Engineer: The target is bacterial V-type ATP synthase subunit F: MKLAIIGERDFIWGFKGVGFSIFPVSDSSQVARALDAIGKGDYSLVYITETFAKAFLEKIDEVSKMAKVDITIIPGIQEKKLGLEKLRKIAIRAVGADIFSESQGVG

The starting nanobody, numbered sequentially along its chain, is: DVQLVESGGGLVQPGGSLRLSCAASGDILLLVKAGWYRQAPGKQRELVATIDLFGLTTYADSVKGRFTISRDNAKNTVYLQMNSLRPEDTAVYYCNAAVLRGGHDAEPYWGQGTLVTVSS

Predicted structure:
């Protein structure tokens, strides 16, 4: 199963370390490009944060049907309970660094 | 490797409750999506409930309002709380999960099942 997540950089960046393709976005043009990439990819499950999904509901539905991919809308930038903390731990172990910190560099 | 083990099945009277557990063990980074399926004798296996890593849930119409799926990420465990049980809930209940193990795409795993019998 190939996985992706679209959303706020600070929320989604840690998922890179556990095998998600990440699509950091901060404006509508970036969201549109991310959804186009999902439509052309071979993804099974894609998450998109609610903040960016609201303006793209029709395109999400179109891409989901055309590419036969499950696109799920999730709560935005807010830290989710223990689940986010566990994901942070896993990402640190996978890449050997705290990739949820603001000091995360290129590569 | 990865193993899913169900527990909590048994014999219960109609109207009673049971709580099923699915404990995942092994080299696990994350349970991405997990679910409960059931198979009654002579019937096809059917989906009962799902939960993903963000806590988003789905339920079969036949169990809505009676069953609740939940997860404990710290324990890599998924639960099915079954309330107001009926004889038609009698089945072997299977846990299924898509599991991330470092450096790999997510892979599906199945438990061996736990029997639930609802009878007076």
């Amino acid at each position: 199963m190939k996985l992706a997540i679209i959303g706020e950089r600070d929320f989604i960046w840690g998922f890179k370390g556990v095998g998600f393709s990440i699509f950091p976005v901060s404006d509508s043009s970036q969201v549109a490009r991310a959804l186009d990439a999902i439509g052309k990819g071979d993804y099974s499950l894609v998450y998109i944060t609610e903040t960016f999904a609201k303006a793209f509901l029709e395109k999400i539905d179109e891409v989901s049907k055309m590419a036969k991919v499950d696109i799920t809308i999730i709560p935005g930038i807010q830290e989710k309970k223990l689940g986010l903390e566990k994901l942070r731990k896993i990402a640190i172990r996978a890449v050997g660094a705290d990739i949820f910190s603001e000091s995360q560099g290129v590569g | 490797d990865v193993q899913l083990v169900e527990s909590g099945g048994g014999l219960v009277q109609p109207g009673g409750s049971l709580r099923l557990s699915c404990a995942a063990s092994g080299d696990i980074l994350l349970l991405v999506k997990a679910g409960w399926y059931r198979q009654a004798p002579g019937k096809q296996r059917e989906l009962v409930a799902t939960i993903d890593l963000f806590g988003l849930t789905t339920y079969a119409d036949s169990v809505k309002g009676r069953f609740t799926i939940s997860r404990d990420n710290a324990k890599n465990t998924v639960y099915l709380q079954m309330n107001s049980l009926r004889p038609e809930d009698t089945a072997v209940y299977y846990c299924n999960a898509a599991v991330l193990r470092g450096g790999h795409d997510a892979e599906p795993y199945w438990g061996q099942g736990t029997l639930v019998t609802v009878s007076s």

Analyst: All structures and binding effects here are computed predictions, with none measured.

Engineer: What do binder mutations F54N and L100F do?

Analyst: They are expected to hurt. In CDR2, F54 lies against target F11, F15, Y47 and I74, while CDR3's L100 meets L3 and V18. The design has no reliable pose. Small, polar asparagine probably suits that hydrophobic patch poorly, but either mutation could be responsible.

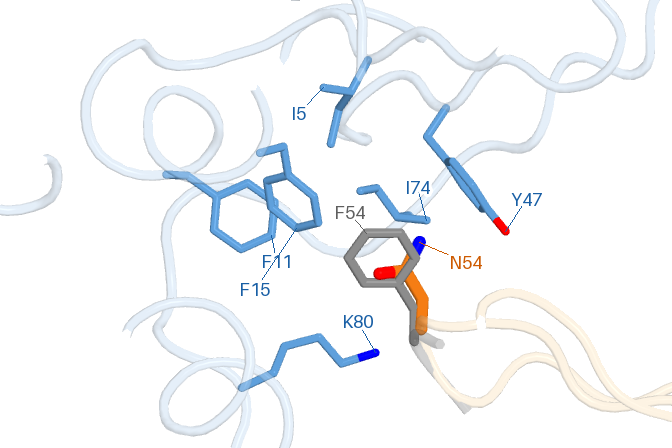
F54N overlaid on the earlier pose near F11, F15, Y47 and I74, with the old side chain gray, the new one orange and target residues blue. Each close-up shows one of several predicted models, with close polar atoms joined by dashes; only those that persist from model to model count as bonds in the text.

Engineer: What about L29G, L30N, D52F and L56Q?

Analyst: This set is expected to hurt, and its placement is uncertain. The leucines only graze the target, but binder D52 hydrogen-bonds to target Y47, which a phenylalanine side chain cannot do. That is one possible cause among these mutations.

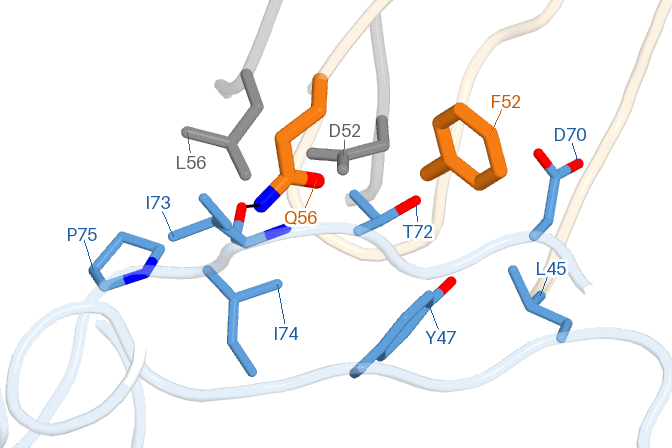
D52F and L56Q near target Y47, T72, I73 and I74.

Engineer: And L53V alone?

Analyst: It is expected to hurt. Binder L53 rests on target F15 and Y47, and with valine no dependable pose emerges. The shorter, branched side chain may not reach those rings.

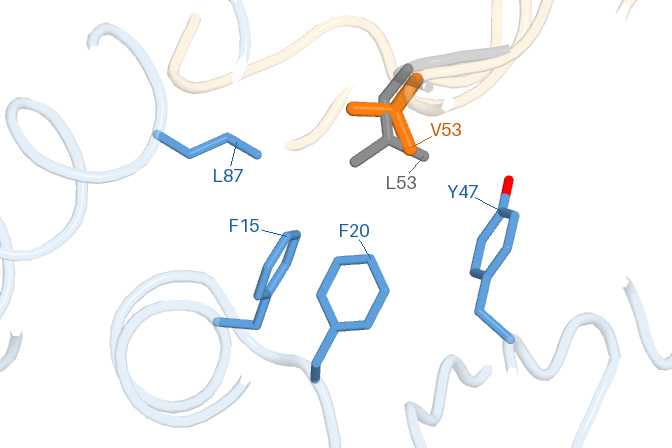
L53V overlaid on the earlier pose near target F15, F20 and Y47.

Engineer: How about L53M with A98I?

Analyst: These are expected to help greatly, and the design becomes the current lead. Binder M53 keeps target F15 and trades Y47 for F20, while F54 gains target L87. In CDR3, I98 touches target M1, as alanine did. Flexible methionine may fit better among the rings, and isoleucine offers more hydrophobic surface, but their shares cannot be separated.

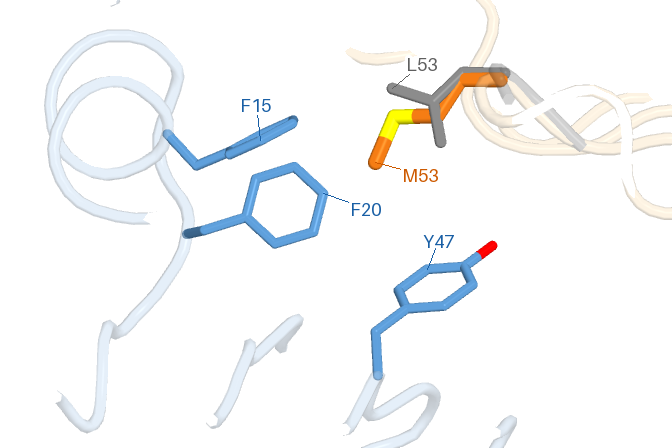
L53M near target F15, F20 and Y47, with the old binder overlaid on the new pose.

Engineer: What happens with G103S and A106V in CDR3?

Analyst: The pair is expected to hurt. Binder position 103 makes no lasting contact either way. V106 touches target M1 and L3 but lacks alanine's backbone hydrogen bond to M1, and binder L100 loses target L3 and F20. The loop may sit less well as a result.

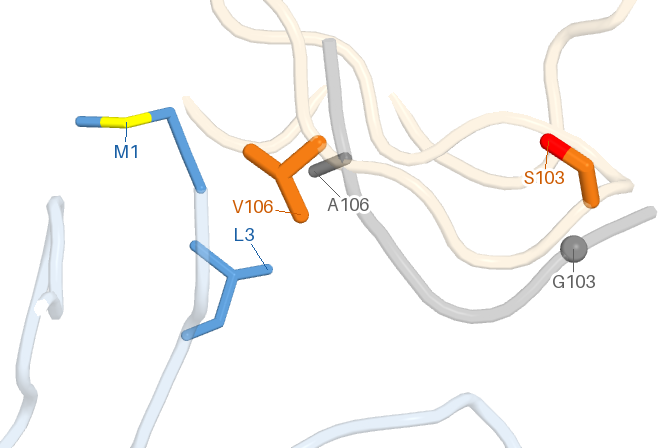
A106V and G103S, with target M1 and L3.

Engineer: And V32P in CDR1?

Analyst: That is expected to hurt badly. Proline keeps valine's contact with target L3 and adds a backbone hydrogen bond to Y47, and binder L30 gains target F20. However, binder D52 loses its bond to Y47, and L100 leaves target L3 and F20. Proline's rigid backbone may unsettle the neighboring loops.

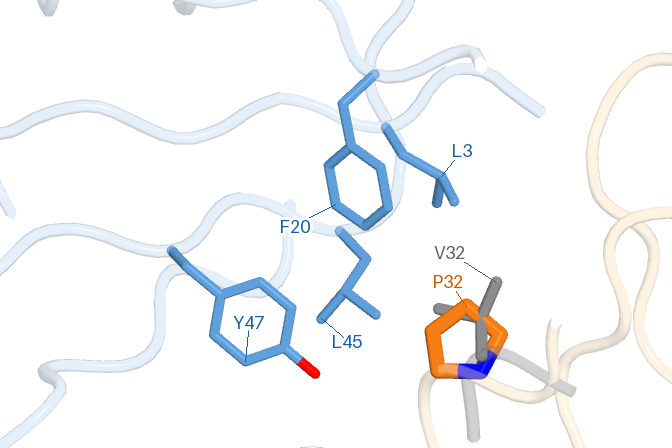
V32P near target L3, F20, L45 and Y47.

Engineer: What does F54Y do?

Analyst: It is expected to hurt severely. The current lead's F54 nestles among target F15, Y47, I74 and L87, whereas the tyrosine design has no trustworthy pose. Only a hydroxyl is added, suggesting that this site lacks room or a polar partner for it.

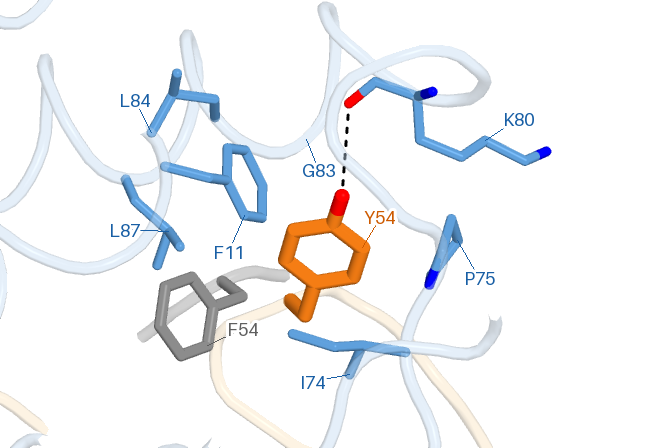
F54Y near target F11, I74, L84 and L87.

Engineer: What about P108V?

Analyst: It is expected to help, so it joins the current lead. Both residues touch target M1, but now binder A106 also packs there and V32 reaches target F20. Removing proline's constraint may let CDR3 settle more closely.

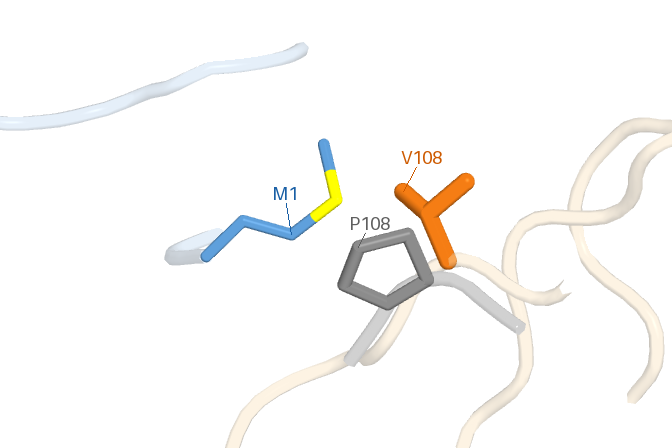
P108V beside target M1.

Engineer: How do V32I and H104R fare?

Analyst: Together they are expected to hurt considerably. Binder V32 packs against target L3 and F20, while I32 only brushes L3, L45 and Y47. Unlike histidine, R104 engages the target, bonding to the G17 backbone. Yet binder L29 loses target V18, and L100 loses L3 and F20. The lost packing seems to outweigh the new bond.

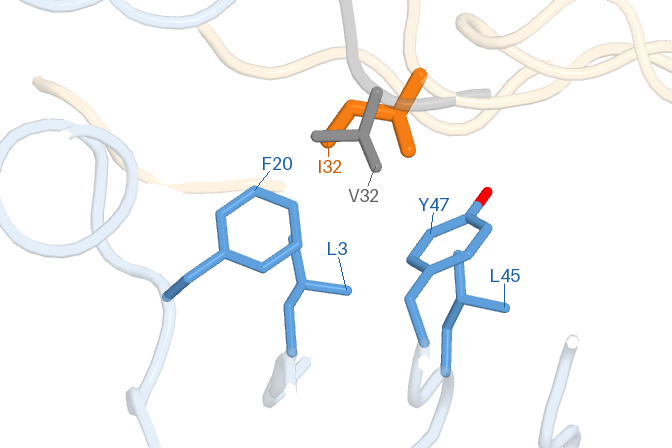
V32I near target L3, F20, L45 and Y47.

Engineer: What about L31I, L100S, G103S and A106V?

Analyst: This combination is expected to help and becomes the current lead. Binder S100 gives up leucine's contacts with target L3 and F20, but stays on V18 and hydrogen-bonds to its backbone. S103, where glycine had no stable contact, bonds backbone to backbone with target G17 and also bonds to D98. V106 keeps the M1 backbone bond and the M1 and L3 packing, adding target G19. Position 31 stays uninvolved, while binder L30 gains target V18 and L87, and M53 gains L87.

G103S and A106V were unfavorable earlier, so context matters. A smaller residue at 100 may let the loop approach the target backbone, though no design isolates that.

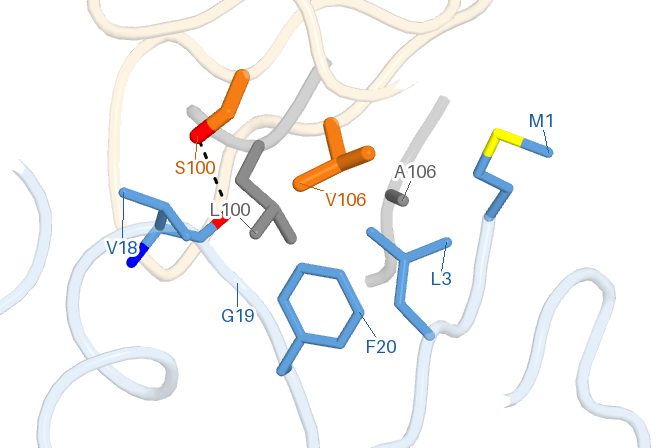
A106V and L100S near target M1, L3, V18, G19 and F20.

Engineer: And E107S?

Analyst: It is expected to make no real difference, so the current lead stands. Binder E107 only skims target M1, and serine has no consistent contact, so little seems to be at stake.

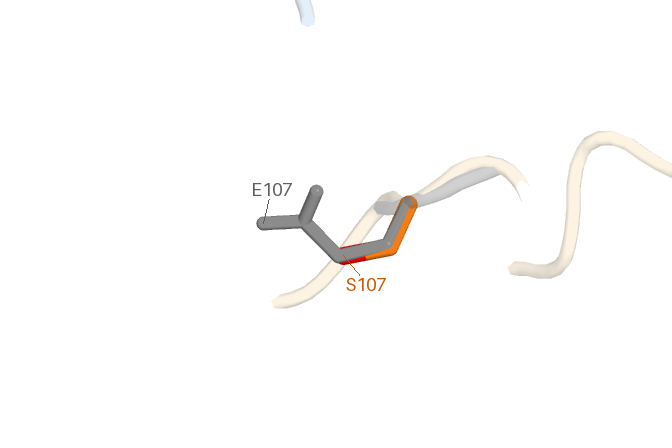
E107S, with no target residue close enough to draw.

Engineer: What does L30E do?

Analyst: Predicted binding is about unchanged, and L30 stays. Glutamate keeps leucine's contact with target V18 and swaps L87 for a salt bridge to R93. Binder L29, M53 and F54 lose target V18, L87 and F11, respectively. The charge pairing may just offset that lost packing.

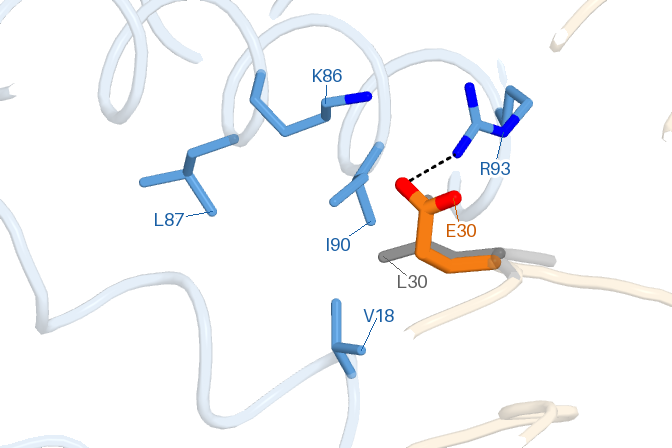
L30E near target V18, L87 and R93.

Engineer: How about L29F, L30F, F54G and G102A?

Analyst: They are expected to hurt greatly, with no reliable pose. In the current lead, L29 covers target V18, I90 and A94, L30 meets V18 and L87, and G102 lightly touches the loop-facing stretch from G17 to G19. F54 spans target F11, F15, Y47, I74, L84 and L87, so removing its ring is a likely, unproven cause.

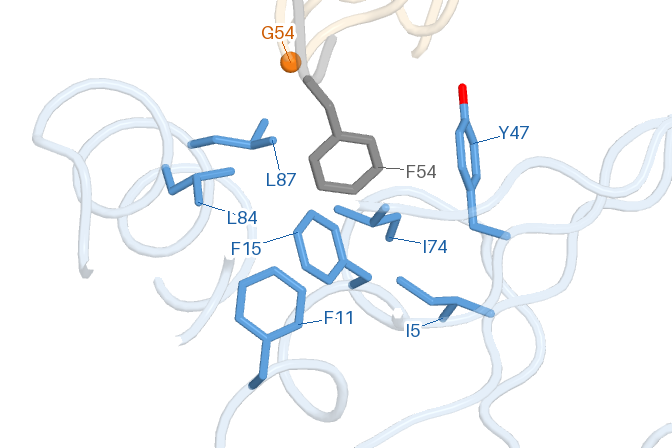
F54G overlaid on the earlier pose near target F11, F15, Y47, I74, L84 and L87.

Engineer: And D52V with L56Y?

Analyst: These are expected to hurt badly, leaving the placement unresolved. Valine cannot reproduce binder D52's hydrogen bond to target Y47, and tyrosine adds bulk where L56 rests on target P75. Either could matter.

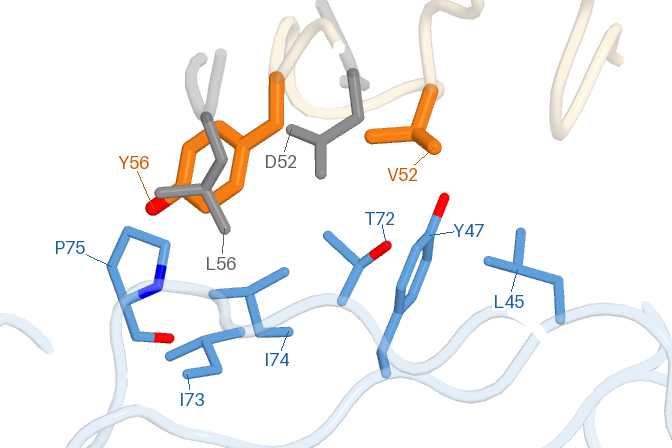
L56Y and D52V near target Y47, T72, I74 and P75.

Engineer: What about L29M, F54L, L56M and G102L?

Analyst: This design is expected to hurt substantially, and the pose moves. Binder L54 retains only target I74 from the ring's broad patch, adding a backbone bond to K86. M29 keeps V18 but loses I90 and A94. M56 adds target T72 to P75, while L102 loses glycine's faint contact. Binder S103 also leaves target G17, and L30 leaves L87. Leucine may be too small to replace F54, though the other mutations could contribute.

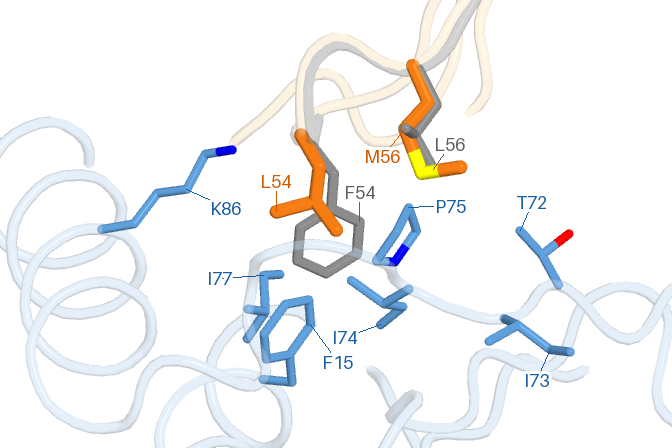
F54L and L56M near target T72, I74, P75 and K86, with the old binder overlaid on the new pose.

Engineer: How do V32I and G55L compare with the current lead?

Analyst: They are expected to be roughly neutral and are not carried forward. Binder I32 touches target L3 and F20 just as valine does, and position 55 has no lasting contact either way. Isoleucine appears tolerable here, so the earlier setback with V32I may reflect H104R or the different CDR3.

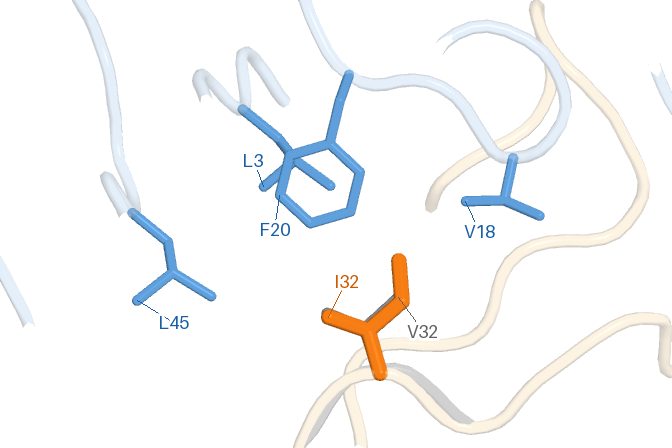
V32I near target L3, V18, F20 and L45.

Engineer: And S100P?

Analyst: It is expected to hurt sharply. Binder S100's bond to the target V18 backbone disappears, and proline hardly reaches V18. Binder S103 loses its backbone bond to target G17, I98 leaves M1, and F54 leaves L84. Proline cannot donate a hydrogen bond and probably distorts the loop too.

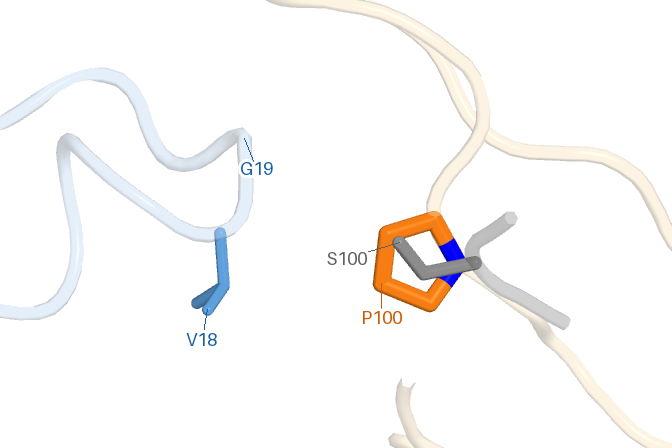
S100P beside target V18 and G19.

Engineer: What about M53Y, F54G, G102Q and V108I?

Analyst: The set is expected to hurt greatly, and no credible pose results. It replaces binder M53, which meets target F15, F20 and L87, and removes F54's ring. It also enlarges G102, near target G17, and V108, on target M1. Disrupted CDR2 packing is a plausible explanation, but nothing isolates it.

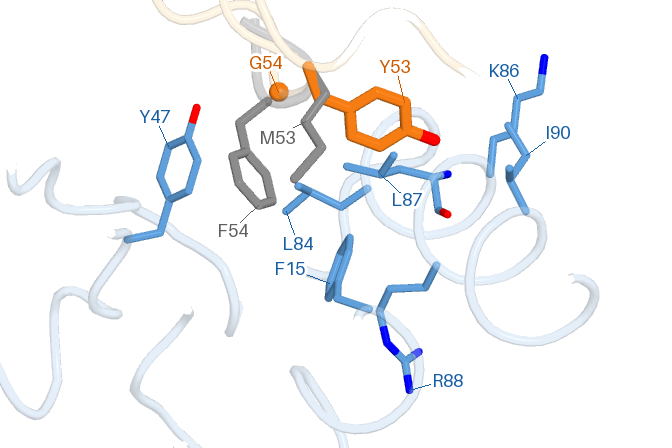
F54G and M53Y overlaid on the earlier pose near target F15, Y47, L84 and L87.

Engineer: Which design comes out best overall?

Analyst: The one carrying L31I, L53M, A98I, L100S, G103S, A106V and P108V. It is predicted to bind far better than the start, with a confidently modelled interface: DVQLVESGGGLVQPGGSLRLSCAASGDILLIVKAGWYRQAPGKQRELVATIDMFGLTTYADSVKGRFTISRDNAKNTVYLQMNSLRPEDTAVYYCNAIVSRGSHDVEVYWGQGTLVTVSS

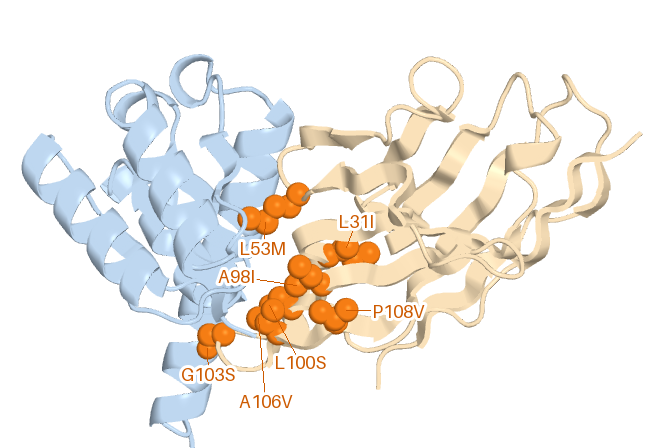
The final complex, with the target pale blue, the binder pale orange and side chains that differ from the start as orange spheres.

Engineer: What does this target want from a binder?

Analyst: The predictions favor hydrophobic coverage supported by well-placed hydrogen bonds. In CDR2, they favor phenylalanine at 54 against the target patch around F15, Y47 and I74, flexible methionine at 53, and aspartate at 52 bonding to target Y47. In CDR1, aliphatic residues at 29 and 32 cover target V18, I90, L3 and F20, while 30 accepts leucine or glutamate.

For CDR3, they favor serines at 100 and 103 bonding to the target backbone at V18 and G17, with I98, V106 and V108 around target M1. Binder positions 55 and 107 appear more forgiving.

They argue against proline at 32 or 100, valine at 53, and tyrosine at 54. Every design replacing F54 or D52 fares worse, although most carry other mutations too. Above all, the predictions disfavor gaining an isolated hydrogen bond at the cost of the surrounding packing.